The target was a DUF952 domain-containing protein from Xanthomonadales.

Target sequence: MITSSGPRPAHIFHFADATQWAEQRLCGEYAPPGWEREGFIHCATAEQIPGVAQRHLQGRTNLLRLTLAAADLGDCLRYDWSEASGDWYPHVYSPIPVSAVCAAEIFLPEQGSVA

Starting binder sequence: QEVSLPAEDPAALRVLKERAARLGADLRVPEDSPHRGYLDTDSISPEQLAAVVRLYVEYVRRRRRRQ

Nothing was measured in the laboratory: every structure was computed, and every effect was judged from the predicted interface.

For Val60 to Met in the binder's second helix, the predicted verdict on binding was much worse. Valine had rested against target Leu108 and Gln111, whereas methionine reached only Leu108. The binder also shifted, and its Gln1 and Val3 lost contact with target Trp21. The loss may have reflected this wider rearrangement more than the methionine's local fit. The starting design remained the baseline.

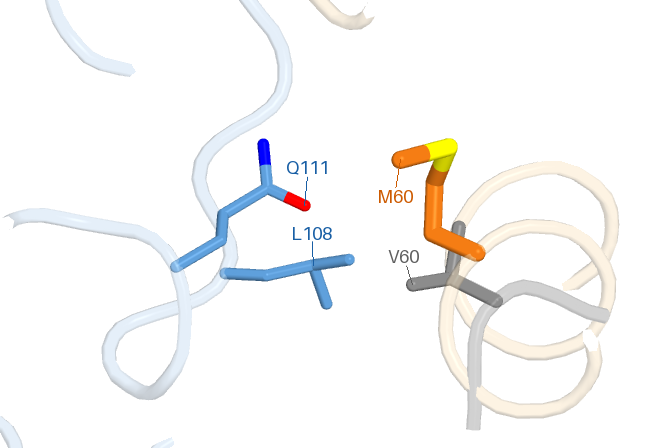
Val60 to Met beside target Leu108 and Gln111, with the old side chain in gray, the new one in orange and target residues in blue. Each close-up shows one of several predicted models, with close polar atoms joined by dashes; only those that persist from model to model count as bonds in the text.

Within the binder, Val3 to Met greatly decreased the predicted affinity. Val3, in the first strand, had nestled among target Trp21, Leu64 and Ile106. Methionine found no lasting partner, the binder moved, and its Ser4 lost backbone hydrogen bonds to target Ala104 and Ile106. A compact, branched side chain probably suited this hydrophobic patch and helped hold the strands together.

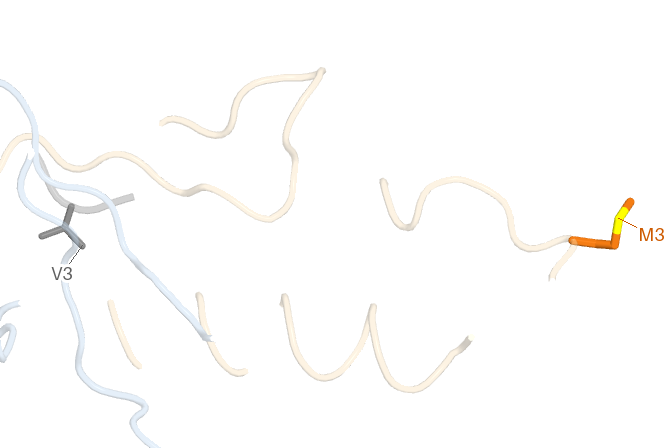
Val3 to Met, with the old binder laid onto the new pose and no target residue near enough to draw.

Mutation of binder Arg64 to Gly was predicted to leave binding essentially as it was. The arginine, near the end of the second helix, had lain against target Glu110. That contact disappeared, as did the one between binder Val60 and target Gln111, suggesting that this edge of the interface contributed little. The baseline was retained.

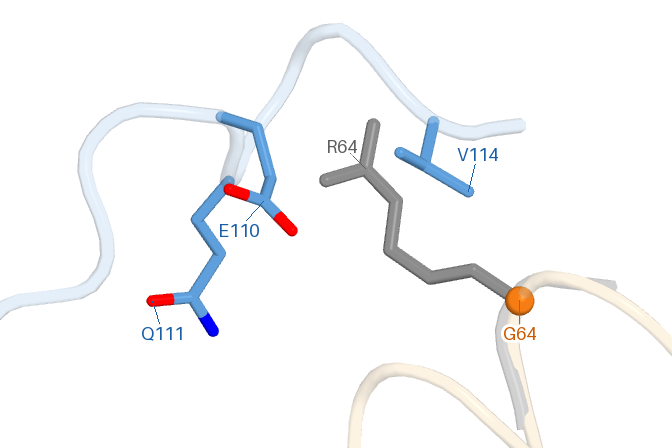
Arg64 to Gly, with target Glu110, Gln111 and Val114.

Given Leu49 to Phe, the next variant was expected to fall far short of the baseline in binding the target. Leucine, in the binder's second helix, had sat against target Ala18. With phenylalanine, the complex could not be placed reliably, so no new contacts could be read. The rigid aromatic ring may have been too bulky for the space against the target's helix.

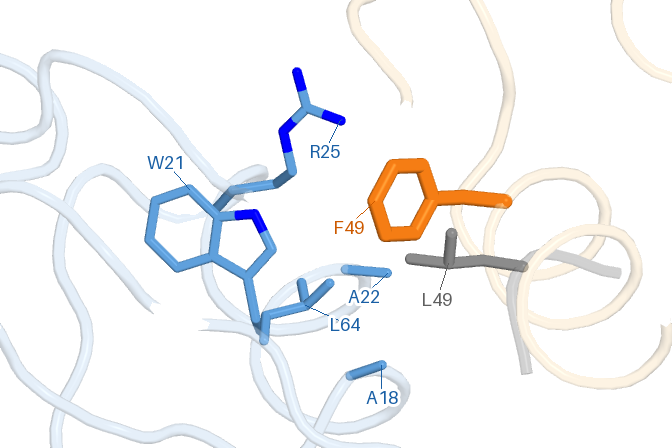
Leu49 to Phe, with target Ala18, Trp21, Ala22, Arg25 and Leu64.

The computed verdict for binder Pro46 to Glu was much poorer binding. Proline, at the start of the second helix, had touched target Ala22 and Glu23. The glutamate variant yielded no dependable arrangement of the two chains. Charge repulsion was a plausible cause, since binder Glu47 already lay close to target Glu23 and the mutation added another acidic group.

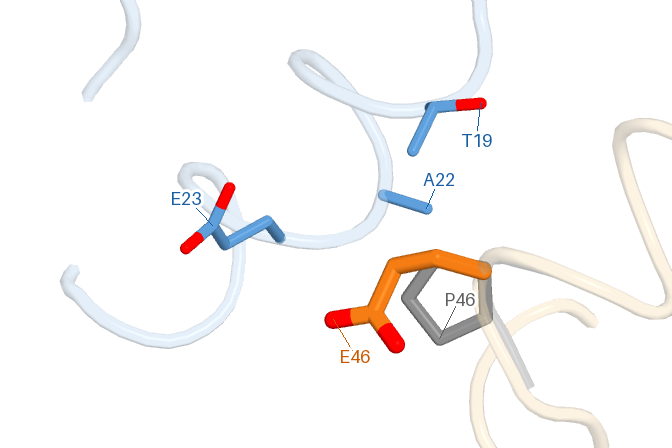
Pro46 to Glu, with target Thr19, Ala22 and Glu23.

Changing the binder's Gln1 to Gly did not appreciably alter its predicted affinity. The terminal glutamine had leaned on target Trp21, while glycine only grazed target Arg25. Binder Val3 also lost its contact with Trp21, so neither contact with that ring appeared essential. The mutation was not kept.

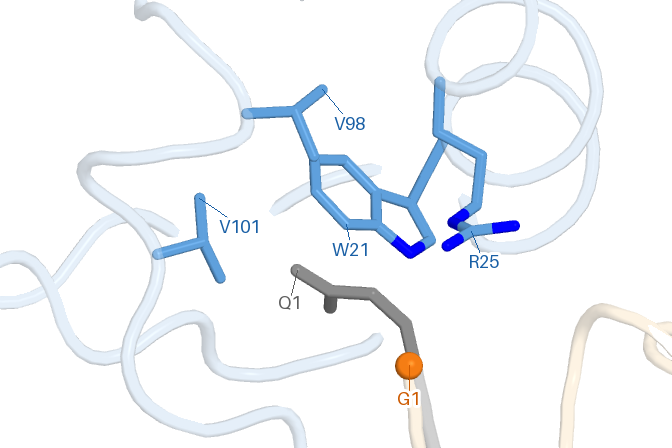
Gln1 to Gly, with target Trp21, Arg25, Val98 and Val101.

Replacing binder Arg64 with Lys left modelled binding about the same. Lysine preserved the positive charge but did not maintain arginine's contact with target Glu110. Like the glycine variant, this suggested that the end of the helix was only loosely involved, and the baseline stood.

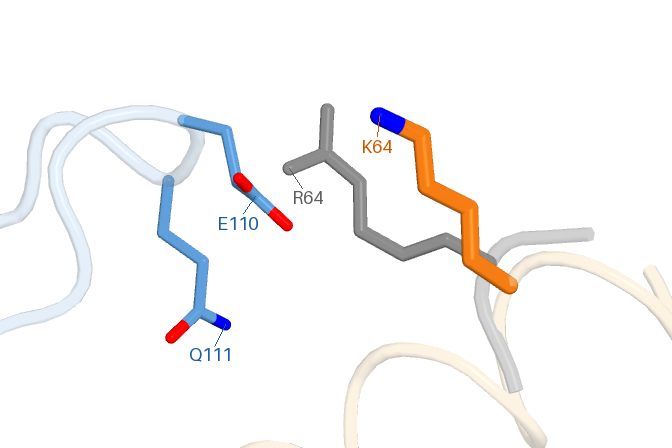
Arg64 to Lys, with target Glu110 and Gln111.

With Pro6 to Arg and Ser43 to Lys together, the binder was expected to surpass the baseline. In the first strand, proline had pressed against target Glu105; arginine lightly brushed Glu105, Val114 and Ala115. Binder position 43, in a loop, had no persistent target contact before or after. Elsewhere, binder Arg64 gained a hydrogen bond to the backbone of target Glu110. Added positive charge may have complemented the target's acidic residues, but neither mutation could be credited alone. Both were carried into the new baseline.

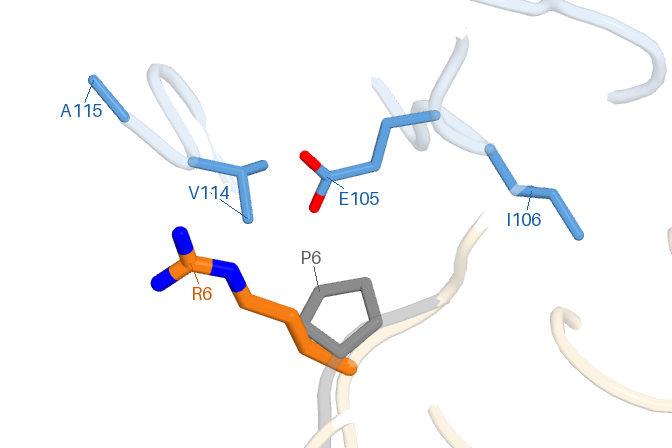
Pro6 to Arg, with target Glu105, Ile106, Val114 and Ala115.

For Asp9 to Ser combined with Val60 to Met in the binder, the predicted verdict was steady binding. Loop position 9 stayed clear of the target. Methionine again kept target Leu108 and lost Gln111, and the hydrogen bond from binder Arg64 disappeared. The earlier heavy penalty did not recur, so methionine's effect seemed to depend on the surrounding sequence, although the responsible difference was not isolated. Neither mutation was adopted.

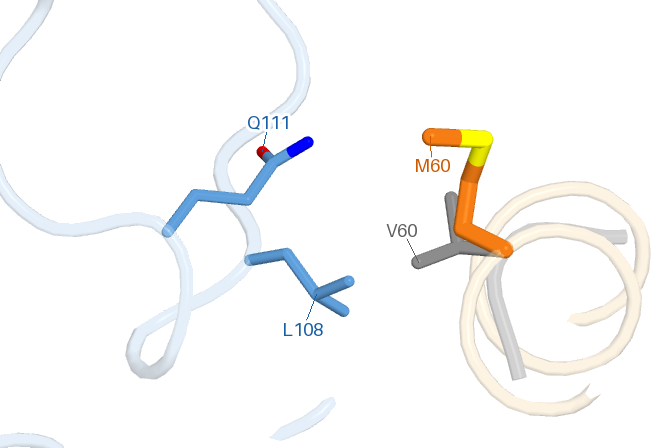
Val60 to Met, with target Leu108 and Gln111.

Within the binder, Lys17 to Ala had little effect on computed affinity. This position in the first helix engaged the target with neither side chain, which probably explained its tolerance. Binder Arg64 settled against target Glu110 without evident benefit, and the baseline was unchanged.

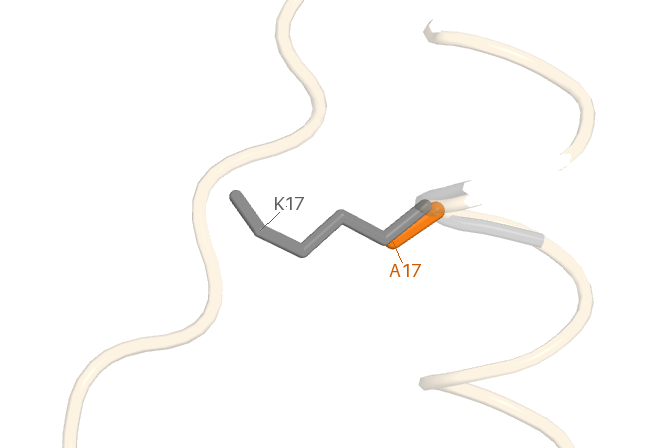
Lys17 to Ala, with no target residue close enough to be shown.

Mutating binder Arg36 to Gln and Val53 to Ser was predicted to weaken binding severely. Arg36, in the second strand, had formed a salt bridge with target Glu105, which neutral glutamine could not replace. Val53, in the second helix, had fitted against target Asn62 and Ile106, which the smaller, polar serine scarcely reached. Either the lost charge pair or the lost nonpolar packing could have been responsible, or both.

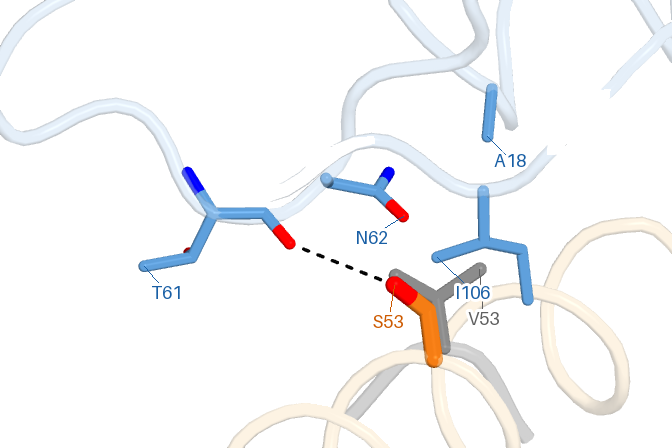
Val53 to Ser, with target Ala18, Thr61, Asn62 and Ile106.

Given Ser4 to Met and Arg61 to Ile, the binder was expected to bind less well than the baseline. Methionine kept the strand's backbone hydrogen bonds to target Ala104 and Ile106 and touched Glu105, but lost serine's additional bond to the Ala104 backbone. Isoleucine, in the second helix, exchanged a salt bridge with target Glu110 for contact with Leu108. The salt bridge from binder Arg36 also broke, and binder Val53 and Val57 drew away from target Asn62 and Thr61. The new packing apparently could not offset these losses, though the two mutations were not separated.

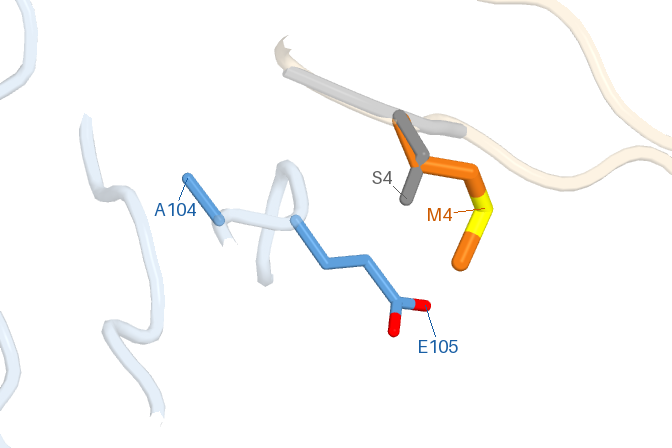
Ser4 to Met, with target Ala104 and Glu105.

The modelled verdict for Thr41 to Trp, in a binder loop, was poorer binding. Threonine had touched target Trp21 and Arg25. Tryptophan kept both, added target Val101 and Ala104, and formed a backbone hydrogen bond to Arg25. However, binder Val3 lost target Leu64, and binder Val53 lost target Asn62. The large ring may have gained local contacts by disturbing the fit elsewhere.

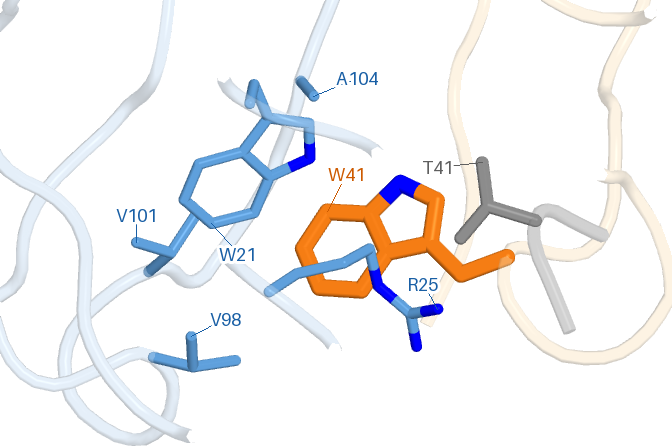
Thr41 to Trp, with target Trp21, Arg25, Val98, Val101 and Ala104.

Together, the binder's Pro46 to Ser and Arg64 to Thr mutations hardly altered its predicted affinity. Serine touched target Thr19 in place of Ala22 and Glu23, while threonine gave up the hydrogen bond to target Glu110. Proline was therefore not indispensable at position 46, and the tolerance of a small, neutral residue fitted the idea that glutamate's charge or length had been the problem. The baseline stayed in place.

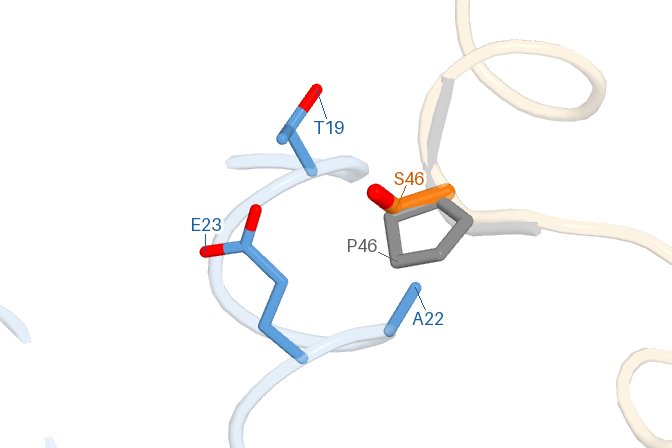
Pro46 to Ser, with target Thr19, Ala22 and Glu23.

Mutation of Leu49 to Glu and Tyr56 to Val, both in the binder's second helix, sharply weakened predicted binding. Glutamate left target Ala18, touched Ala22 and formed a salt bridge with Arg25, while binder Asp42 lost its own bridge to that arginine. Valine still contacted target Ile106, but offered less surface than tyrosine. One charge pair had thus replaced another, probably at the expense of hydrophobic packing, although the share of each mutation was unknown.

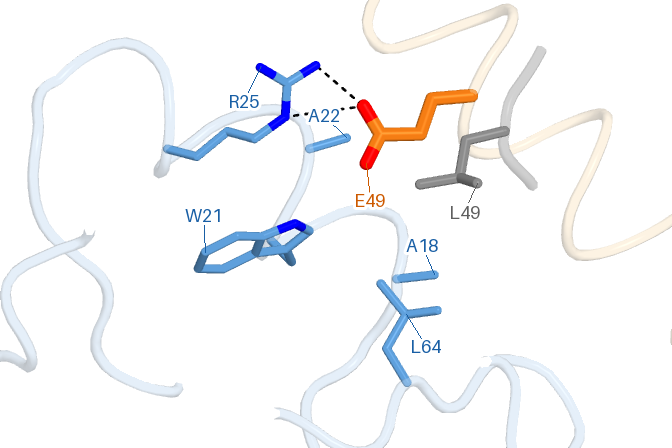
Leu49 to Glu, with target Ala18, Trp21, Ala22, Arg25 and Leu64.

Given Thr41 to Leu, the binder was expected to outperform the baseline. Leucine no longer touched target Trp21, but lay against Arg25 and hydrogen bonded to it through the backbone. Binder Gln1 gained a hydrogen bond to Arg25 and contacts with Arg25 and Val98 of the target, while binder Arg64 lost its bond. Tryptophan had also made the backbone bond, so leucine's advantage more likely lay in fitting here without displacing binder Val3 and Val53. This variant became the baseline.

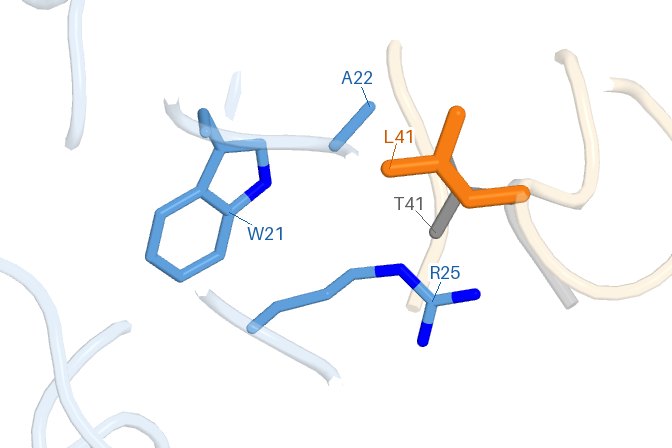
Thr41 to Leu, with target Trp21, Ala22 and Arg25.

For binder Leu5 to Val with Val57 to Ser, the computed verdict was little change in binding. Valine preserved the first strand's hydrophobic contact with target Ile106. In the second helix, Val57 had rested on target Thr61 and Leu108, whereas serine only skimmed Leu108 and Glu110. Close packing at position 57 thus seemed dispensable in this combination. Neither mutation was carried forward.

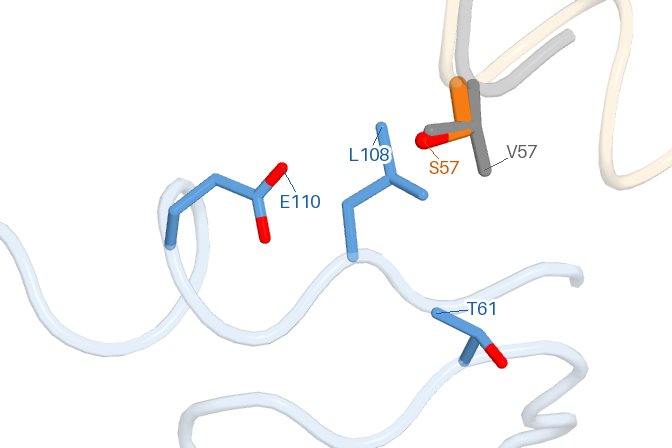
Val57 to Ser, with target Thr61, Leu108 and Glu110.

Within the binder, Glu2 to Lys and Arg64 to Asp left the predicted affinity about level. Position 2, in the first strand, only brushed target Ala104 with either residue, and position 64 traded a faint contact with target Glu110 for one with Gln111. Both charge reversals were probably tolerated because they lay at the margins of the interface. The baseline was kept.

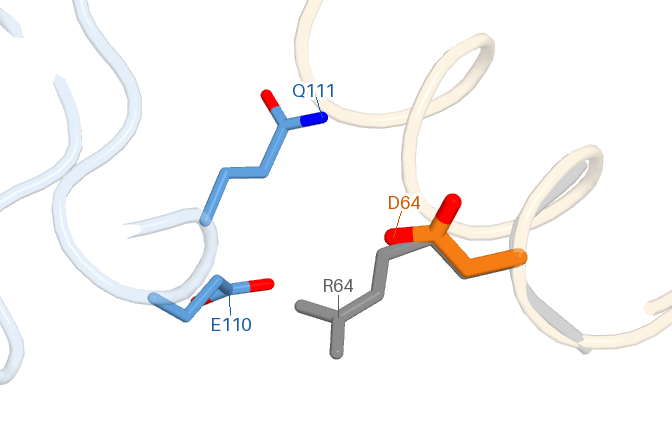
Arg64 to Asp, with target Glu110 and Gln111.

The best design overall carried Pro6 to Arg, Thr41 to Leu and Ser43 to Lys. It was predicted to bind better than the starting design, and its interface was modelled with confidence.

Final binder sequence: QEVSLRAEDPAALRVLKERAARLGADLRVPEDSPHRGYLDLDKISPEQLAAVVRLYVEYVRRRRRRQ

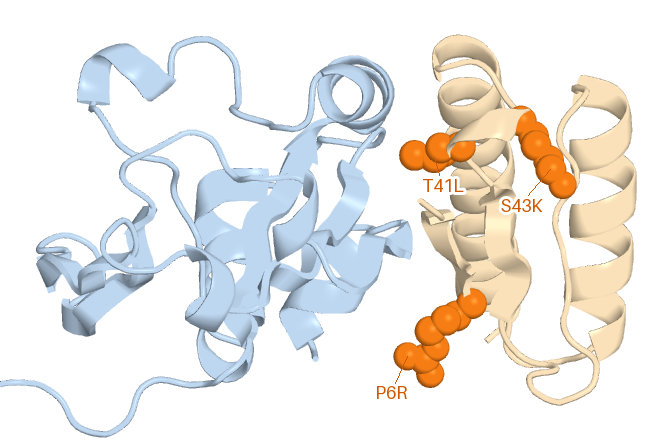
The whole final complex, with the target in pale blue, the binder in pale orange and side chains that differ from the start as orange spheres.

The predictions favored a binder that paired its first strand, through the Ser4 backbone, with target Ala104 and Ile106, and surrounded Ile106 with nonpolar side chains from binder positions 3, 5, 53 and 56. Compact valine suited binder position 3, and leucine suited both position 49, against target Ala18, and position 41, against target Arg25. Around this core, the best design held salt bridges from binder Arg36, Asp42 and Arg61 to target Glu105, Arg25 and Glu110, respectively, though none was tested alone. Basic residues at binder positions 6 and 43 were favored as a pair.

The predictions argued against methionine at binder position 3, large aromatic rings at 41 and 49, and glutamate at 46, near target Glu23. They also disfavored combinations that removed salt bridges or put polar residues at 49 or 53. Valine was the safer choice at binder position 60, while positions 1, 2, 9, 17, 57 and especially 64 tolerated the changes tried. Above all, the target appeared to favor side chains that fitted without disturbing the strand pairing and the hydrophobic packing beside it.